# A Nanobody Against a TUDOR-Domain Protein: Effects of Interface Mutations

## Starting design and its predicted pose

The target was the hypervirulence associated protein TUDOR domain-containing protein from Saccharomonospora, and the binder was a nanobody of 125 residues. Structures and binding effects alike were computed, never measured; they are plausible, but they remain predictions.

Target sequence: MAEFKKGDRVRWDAGNQSSVGTVERKITSDTEAGGRSVRASEEHPQYLVRSEKSGKTAVHHPDKLHKAD

Starting nanobody sequence: QVQLQESGGGLVQAGGSLRLSCAASGHTISTYTMGWFRQAPGKEREFVGAISGFLGRTSYADSVKDRFTISRDNAKNTVYLEMNNLKPEDTAVYYCAAAEEGVSVAEFAKNVDYWGQGTQVTVSS

Predicted starting complex, target first:
Amino acid sequence: MAEFKKGDRVRWDAGNQSSVGTVERKITSDTEAGGRSVRASEEHPQYLVRSEKSGKTAVHHPDKLHKAD
Amino acid sequence: QVQLQESGGGLVQAGGSLRLSCAASGHTISTYTMGWFRQAPGKEREFVGAISGFLGRTSYADSVKDRFTISRDNAKNTVYLEMNNLKPEDTAVYYCAAAEEGVSVAEFAKNVDYWGQGTQVTVSS
């Protein structure tokens, strides 16, 4: 399972488009982020990311994220 | 970098009401969990209440529940604390606090990222 930390530059696919952004938080418990309720745990974390282009946040499973150096 | 500035503190008689404001600058706080703490002389800083940035969920300390209300105005980048039926034991310096996106109201007290400078509230008998 891929692991990321705050500040990592990442890319992900959203439909027919690719986005690039920065990891803002590793989410390891139920919370609100990316405009929605998020279910997460230490064993099944999710990541809050912010798009470079739009400035909007989203929450993605680590399998959807790739490092973008 | 977020800067938080409280206002609205002062002297009020027991049973009275007061509204505190916290204006944020340097960054939009619309997605942040925001809240209030207070510290009386010789006591530890204590949690008063918090409000989430997306769903507007609130959580309050038992001592202020049903008397205090937190609200936010994202267009003004401001959070408020309405205090009703004030008691002398509510006398304290009140601090605005913020946690970056992804911190729930339940986790807020242990995850504050930014603190205001405080405003004095004094409730006389």
């Amino acid at each position: 399972m891929a692991e990321f930390k705050k500040g990592d530059r990442v890319r992900w696919d959203a439909g027919n488009q690719s986005s690039v952004g920065t990891v803002e938080r590793k989410i390891t418990s139920d919370t609100e982020a990316g405009g929605r309720s998020v279910r997460a745990s230490e064993e099944h974390p999710q990541y809050l990311v912010r798009s470079e282009k739009s400035g909007k946040t989203a929450v993605h499973h680590p399998d959807k994220l790739h490092k973008a150096d | 970098q977020v800067q938080l500035q409280e206002s609205g503190g002062g002297l009020v008689q027991a049973g009275g009401s007061l509204r505190l404001s916290c204006a944020a600058s340097g960054h939009t706080i619309s997605t942040y969990t925001m809240g209030w703490f207070r510290q009386a002389p010789g006591k530890e800083r204590e949690f008063v209440g918090a409000i989430s940035g997306f769903l507007g969920r609130t959580s309050y300390a038992d001592s202020v529940k049903d008397r205090f209300t937190i609200s936010r105005d994202n267009a003004k980048n401001t959070v408020y604390l309405e205090m009703n039926n004030l008691k002398p034991e509510d006398t304290a310096v009140y601090y605005c606090a913020a946690a970056e996106e992804g911190v729930s109201v339940a986790e807020f007290a242990k995850n504050v990222d930014y603190w205001g400078q405080g405003t004095q509230v004094t409730v006389s008998s």

Residues are numbered sequentially along each chain, not by an antibody scheme.

The starting design was modelled with two loops on the target, CDR2 and CDR3. In CDR2, S52 hydrogen-bonded to target E32, F54 lay against target E32, A33, G34 and G35, L55 packed on E32 and bonded to it through its backbone, and R57 formed a salt bridge with the same glutamate. In CDR3, E100 paired with target K6, and E107 hydrogen-bonded to target S29. G102 and S104 each made a backbone hydrogen bond to target T31, which S104 also packed against. E101 was the busiest residue: its backbone bonded to target R25, its side chain bonded to T57 and to the backbone of G34, and it packed on A33, L48 and T57, although it sat near the like-charged E24.

Each variant below was compared with the current lead, which at first was this starting design.

## L55->F, E100->S and G102->D

This variant changed one CDR2 residue and two CDR3 residues. L55 packed on target E32 and made a backbone hydrogen bond to it, E100 formed the salt bridge with target K6, and G102 held target T31 through its backbone.

Variant L55->F, E100->S, G102->D, scored against the target: a predicted loss in affinity. The current lead stayed as it was. The model could not place the new side chains with confidence. Serine has no charge to offer K6, which may have contributed, but the three mutations cannot be separated here.

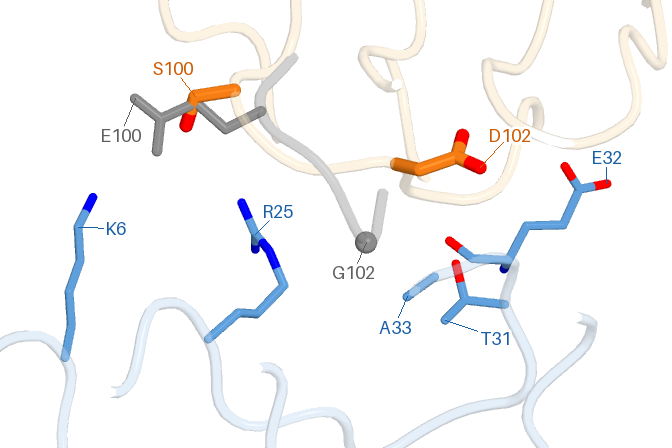
Close-up of the G102->D and E100->S mutations laid onto the earlier design's pose, with the old side chains gray, the new ones orange and target residues, including K6 and T31, blue. These views use one predicted model apiece and draw its polar contacts as dashes; a bond that most other predictions lack is treated as absent in the text.

## S52->T and E107->S

Both mutated residues made polar contacts: S52 hydrogen-bonded to target E32, and E107 to target S29.

The S52->T, E107->S variant was a drop, predicted to bind the target worse, and it was set aside. Neither new residue had a reliable modelled position. Serine is shorter than glutamate and uncharged, so the contact with S29 may have been lost, though the threonine could equally be responsible.

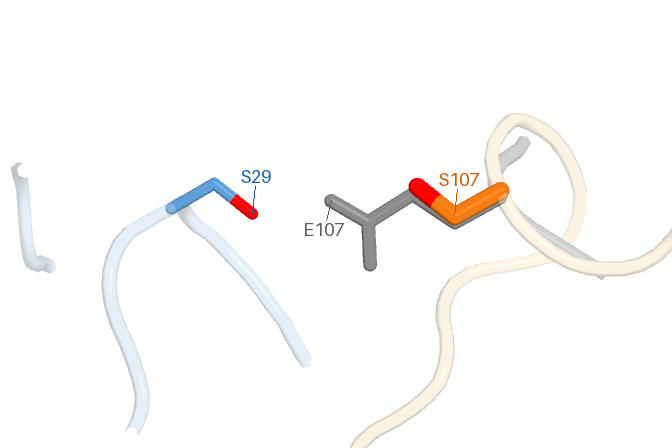
Close-up of the E107->S mutation laid onto the earlier design's pose, with target S29 drawn.

## S104->T

This single mutation added one methyl group to a CDR3 residue that packed on target T31 and hydrogen-bonded to it through its backbone.

Here's my read on S104->T: going by the prediction, probably a loss in affinity. The current lead was kept. The pose around T104 was uncertain, but because nothing else changed, the loss belongs to this position. Threonine is bulkier than serine, and there may have been little room for the extra group beside T31.

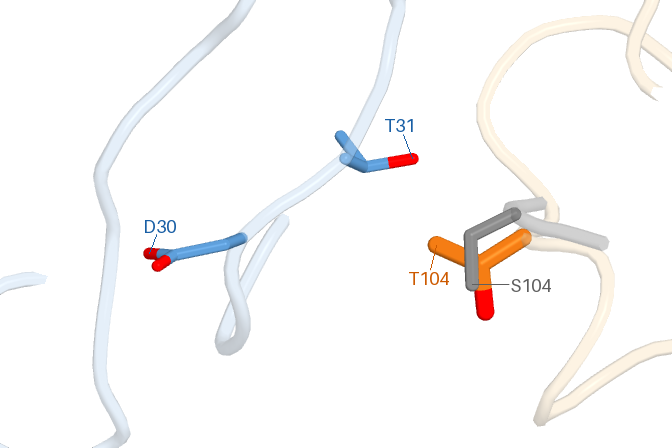
Close-up of the S104->T mutation, with target D30 and T31 drawn.

## F54->T, G102->Y and E107->H

F54 covered target E32, A33, G34 and G35 with its aromatic ring. G102 made its backbone bond to target T31, and E107 its hydrogen bond to target S29.

Variant F54->T, G102->Y, E107->H, scored against the target: a predicted loss in affinity, so it was not carried forward. No trustworthy arrangement emerged for the three new residues. Threonine is much smaller than phenylalanine and would cover less of the target, a possible cause that this combination cannot isolate.

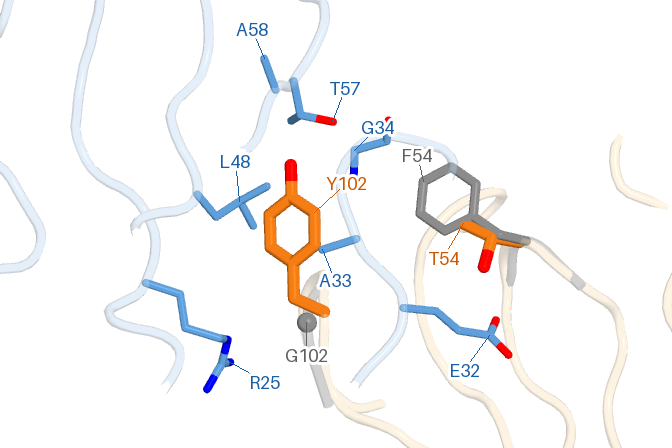
Close-up of the G102->Y and F54->T mutations laid onto the earlier design's pose, with target residues including E32, A33 and G34 drawn.

## R57->W

R57, near the end of CDR2, formed a salt bridge with target E32. Tryptophan replaced its positive charge with a large aromatic ring.

The R57->W variant showed no gain and no loss in predicted binding, and the current lead was retained. W57 held no lasting contact with the target, and neighboring F54 lost its packing on target A33. That the salt bridge could vanish at no predicted cost suggests it contributed little.

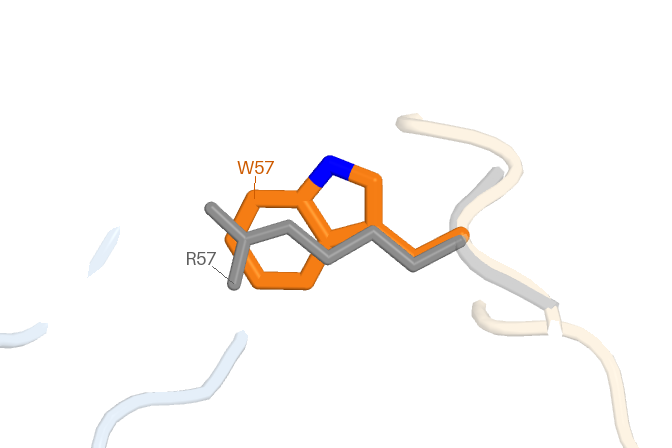
Close-up of the R57->W mutation with the old binder laid onto the new pose; no target residue is close enough to be drawn.

## S52->H, F54->T and E101->W

This variant altered three contact residues: S52, hydrogen-bonded to target E32; F54, lying across E32 to G35; and E101, with its bonds to target R25, G34 and T57 and its packing on A33, L48 and T57.

Here's my read on S52->H, F54->T, E101->W: probably a loss in affinity, as far as the prediction goes. It was discarded. The modelled positions of the new residues were not dependable. Tryptophan lacks glutamate's negative charge and is far larger, so it was poorly suited to replace E101's polar contacts, but the blame may be shared.

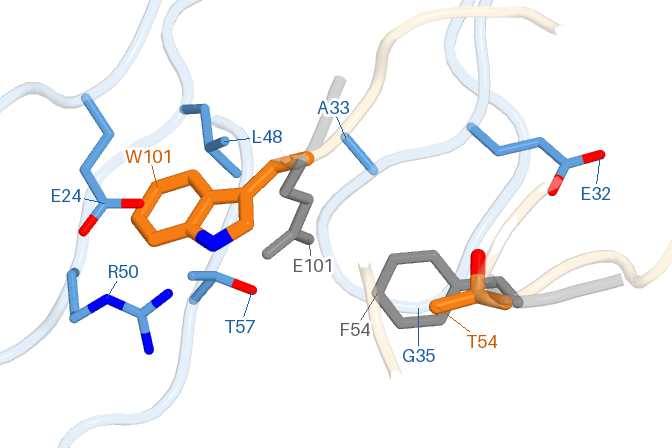
Close-up of the E101->W and F54->T mutations laid onto the earlier design's pose, with target residues including E24, E32, L48 and T57 drawn.

## R57->S

The same arginine, with its salt bridge to target E32, was here replaced by a small, uncharged residue.

Variant R57->S, scored against the target: no predicted change in affinity. The current lead was unchanged. S57 made only marginal contact with E32. As with tryptophan, removing the charge had no visible cost, which again suggests that this salt bridge was worth little.

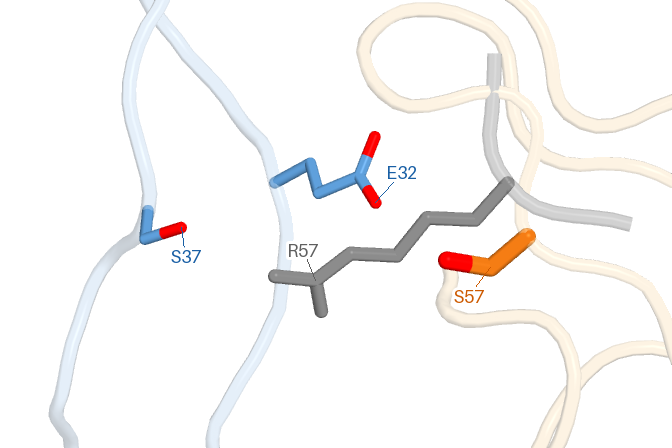
Close-up of the R57->S mutation, with target E32 and S37 drawn.

## G102->N

G102 had no side chain to offer and met target T31 through its backbone. Asparagine added a polar side chain at that point.

The G102->N variant was a drop, expected to bind the target worse, and was not kept. Its local pose was unclear. With only this residue altered, the loss can be assigned to position 102, where any side chain may crowd the close approach to T31.

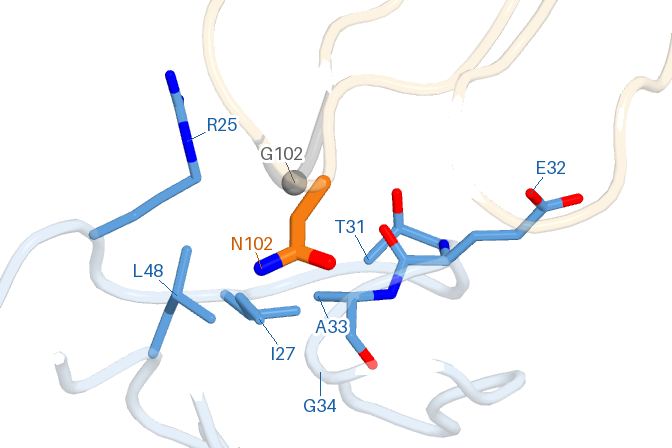
Close-up of the G102->N mutation laid onto the earlier design's pose, with target residues including R25, T31 and E32 drawn.

## D113->N

D113, at the far end of CDR3, came only marginally near target R25. Asparagine is similar in size but carries no charge.

Here's my read on D113->N: probably a gain in affinity, on the computed evidence. The variant became the current lead. N113 kept no stable contact with the target, so the contacts do not explain the gain.

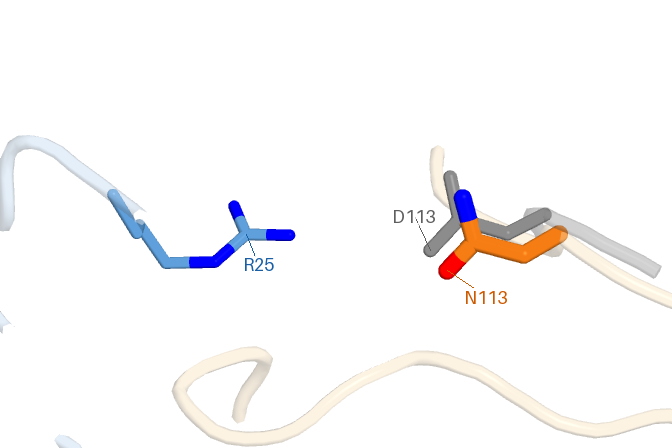
Close-up of the D113->N mutation, with target R25 drawn.

## F54->I, G102->E and V103->P

In the current lead, F54 packed on target E32, A33 and G35 and also made a backbone hydrogen bond to E32. G102 bonded to T31 through its backbone, while V103 only grazed target R25 and T31.

Variant F54->I, G102->E, V103->P, scored against the target: a large predicted loss in affinity. It was rejected. The new residues could not be positioned reliably. Isoleucine is greasy but has no aromatic ring, and glutamate put a charged side chain where glycine had none; either could have hurt.

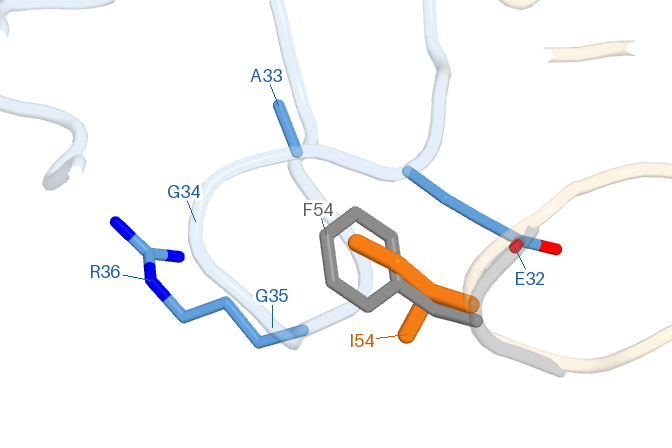
Close-up of the F54->I mutation laid onto the earlier design's pose, with target E32, A33, G34, G35 and R36 drawn.

## G53->N and L55->F

G53 was only lightly in touch with target E32. L55 packed on that residue and hydrogen-bonded to it through its backbone.

The G53->N, L55->F variant was a keeper, predicted to bind the target better, and both mutations passed into the current lead. N53 touched E32 as lightly as glycine had. F55 kept the backbone bond and the packing on E32, and also reached target R36. The larger aromatic surface may have helped, though the pair was not separated here.

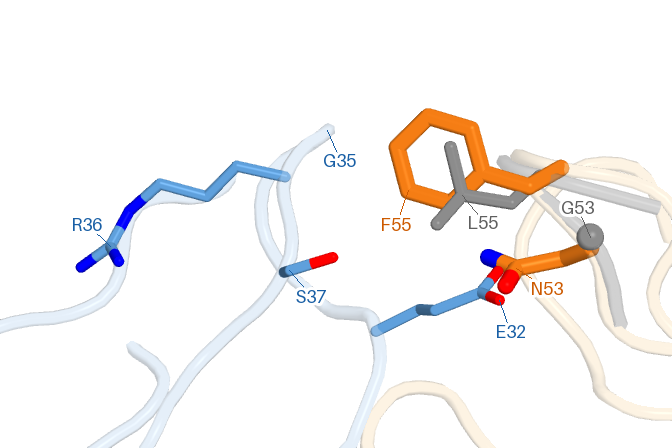
Close-up of the L55->F and G53->N mutations, with target E32, G35, R36 and S37 drawn.

## N53->G, A109->I and V112->I

This variant returned position 53 to glycine and enlarged two greasy CDR3 residues. N53 made slight contact with target E32; A109 and V112 had no steady contact with the target.

Here's my read on N53->G, A109->I, V112->I: probably a gain in affinity, if the prediction holds. All three mutations entered the current lead. G53 still brushed E32, both isoleucines stayed clear of the target, and F54 regained packing on target G34. That one contact hardly accounts for the gain, and no single mutation can be credited.

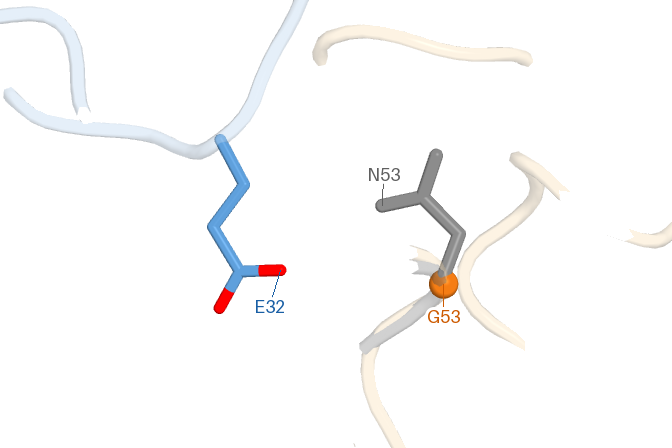
Close-up of the N53->G mutation, with target E32 drawn.

## F54->Y, E101->Y and G102->A

F54 now packed on target E32, A33, G34 and G35 and bonded to E32 through its backbone. E101 kept its bonds to R25, G34 and T57 and its packing on A33, L48 and T57, and G102 its backbone bond to T31.

Variant F54->Y, E101->Y, G102->A, scored against the target: a large predicted loss in affinity. The current lead stood. None of the replacements settled into a convincing pose. Tyrosine cannot supply glutamate's charge at position 101, one possible cause among three.

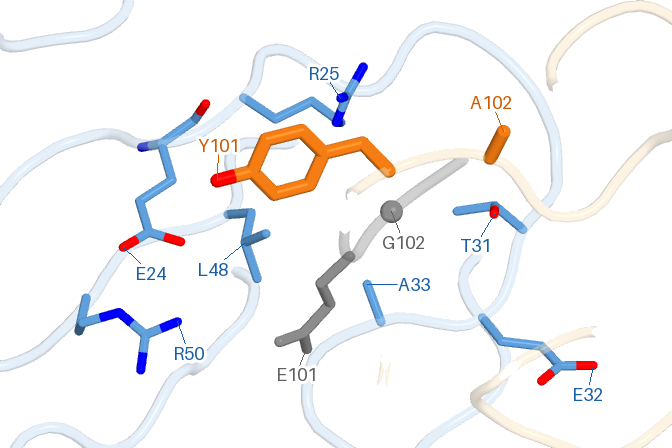
Close-up of the E101->Y and G102->A mutations laid onto the earlier design's pose, with target residues including R25, T31, A33 and L48 drawn.

## F54->I, F55->Y and E101->P

The two CDR2 phenylalanines both packed on target E32 and made backbone bonds to it, with F54 extending over A33, G34 and G35 and F55 over R36. E101 held its cluster of contacts with R25, A33, G34, L48 and T57.

The F54->I, F55->Y, E101->P variant was a drop, predicted to bind the target far worse, and it went no further. The altered residues had no dependable placement. Proline has no polar side chain to replace glutamate's hydrogen bonds, but the other two mutations may have contributed.

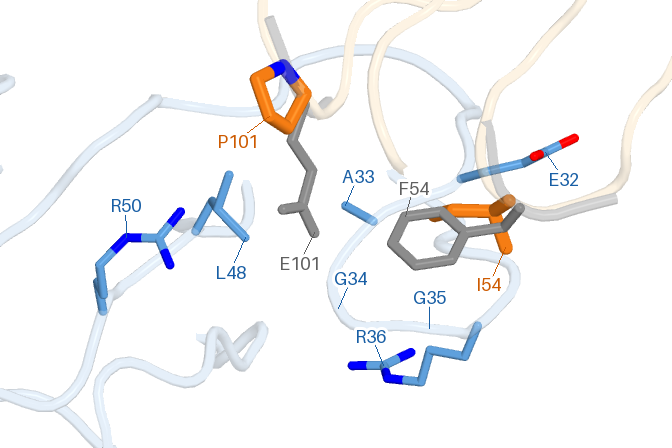
Close-up of the E101->P and F54->I mutations laid onto the earlier design's pose, with target residues including E32, A33, G34 and L48 drawn.

## G53->K, F55->L and S104->G

G53 lightly touched target E32, F55 packed on E32 and R36 and bonded to E32 through its backbone, and S104 packed on and backbone-bonded to target T31.

Here's my read on G53->K, F55->L, S104->G: probably a loss in affinity, and by prediction a large one. The current lead remained. The model was unsure of all three positions. Glycine has no side chain to pack on T31, and leucine is smaller than phenylalanine, but their shares of the loss are unknown.

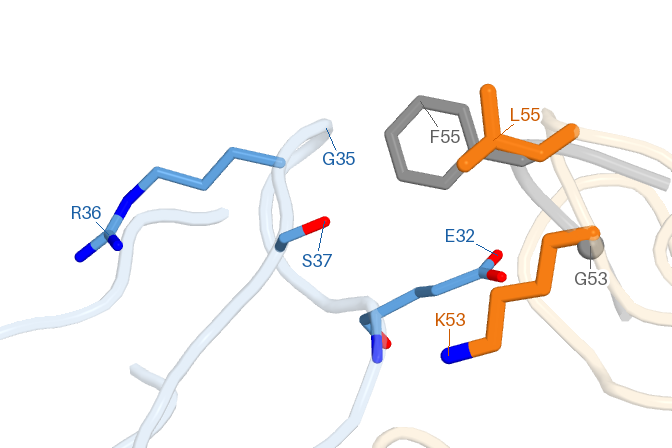
Close-up of the F55->L and G53->K mutations laid onto the earlier design's pose, with target E32, G35, R36 and S37 drawn.

## F54->L and S104->Y

F54 spanned target E32 to G35 with its ring, and S104 sat against target T31.

Variant F54->L, S104->Y, scored against the target: a large predicted loss in affinity. It was dropped. Neither new residue was placed with certainty. Leucine lacks the aromatic ring, and tyrosine is far bulkier than serine, so both changes are plausible contributors.

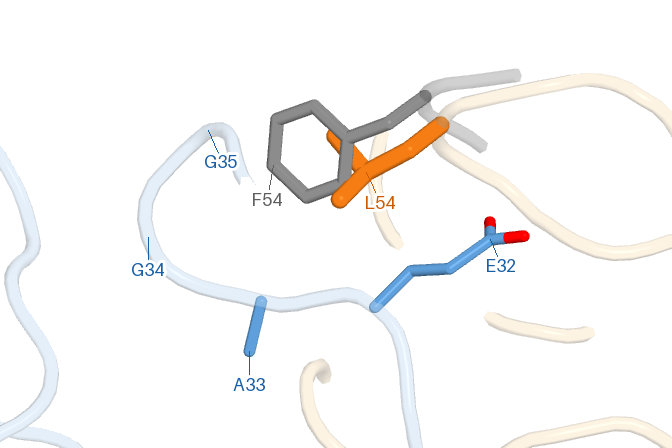
Close-up of the F54->L mutation, with target E32, A33, G34 and G35 drawn.

## F55->L

This mutation alone returned position 55 to the leucine of the starting design. F55 packed on target E32 and R36 and made a backbone hydrogen bond to E32.

The F55->L variant was a drop, predicted to bind the target far worse, and the current lead was kept. L55 retained the backbone bond and the packing on E32 but lost R36. The smaller, non-aromatic side chain probably covered less of the target, though one lost contact seems modest beside so large an effect.

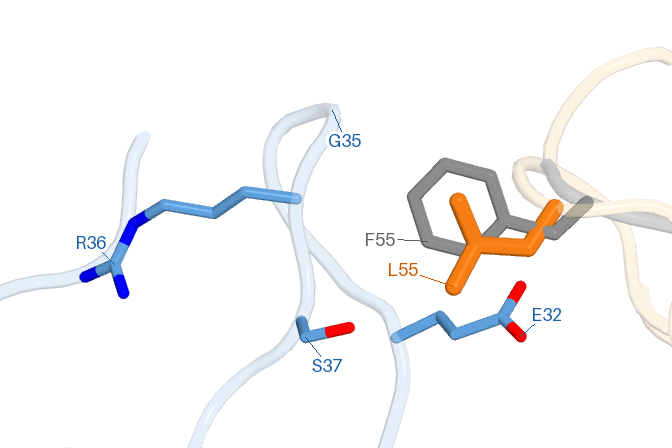
Close-up of the F55->L mutation, with target E32, G35, R36 and S37 drawn.

## The best design overall

The best design was the lead reached with N53->G, A109->I and V112->I. It differed from the starting design by L55->F, A109->I, V112->I and D113->N, and was predicted to bind far better, with moderate confidence in its modelled interface.

Final nanobody sequence: QVQLQESGGGLVQAGGSLRLSCAASGHTISTYTMGWFRQAPGKEREFVGAISGFFGRTSYADSVKDRFTISRDNAKNTVYLEMNNLKPEDTAVYYCAAAEEGVSVAEFIKNINYWGQGTQVTVSS

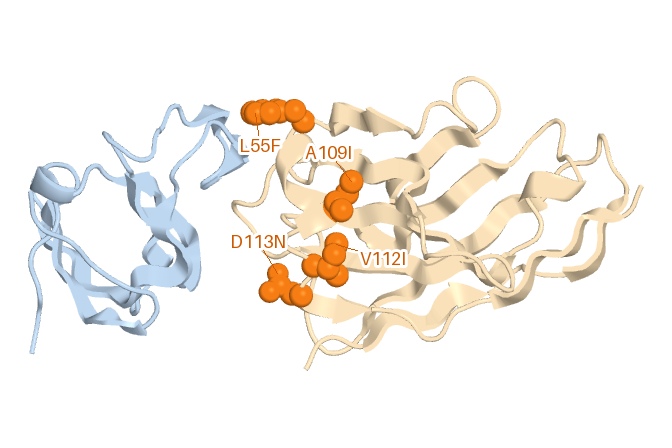
The whole final complex, with the target pale blue, the binder pale orange and the side chains that differ from the start shown as orange spheres.

## What this target wants from a binder

The predictions favor a CDR2 with two neighboring phenylalanines over the target stretch from E32 to R36. At position 55 the case is direct: reverting phenylalanine to leucine alone was predicted to cost a great deal. At position 54, threonine, isoleucine, tyrosine and leucine all appeared in losing variants, but always with other mutations, so the preference for phenylalanine is likely rather than isolated.

In CDR3, the predictions favor no side chain at position 102 and a small serine at 104, both beside target T31. G102->N and S104->T each lost on their own, and every other replacement there appeared in a losing combination. A glutamate at 101, reaching target G34 and T57, also looks worth keeping, as do E100 facing K6, E107 facing S29 and S52 facing E32; these four were only ever changed alongside other residues, so their individual worth is less certain.

Position 57 appears free to vary. Its arginine could be lost without predicted cost, and its salt bridge was absent from the final interface. The gains that came with D113->N and the two isoleucines are worth retaining, but the contacts do not explain them. The changes to avoid are bulk beside T31, loss of the aromatic ring at position 55, and, with less certainty, replacement of the acidic residues in CDR3.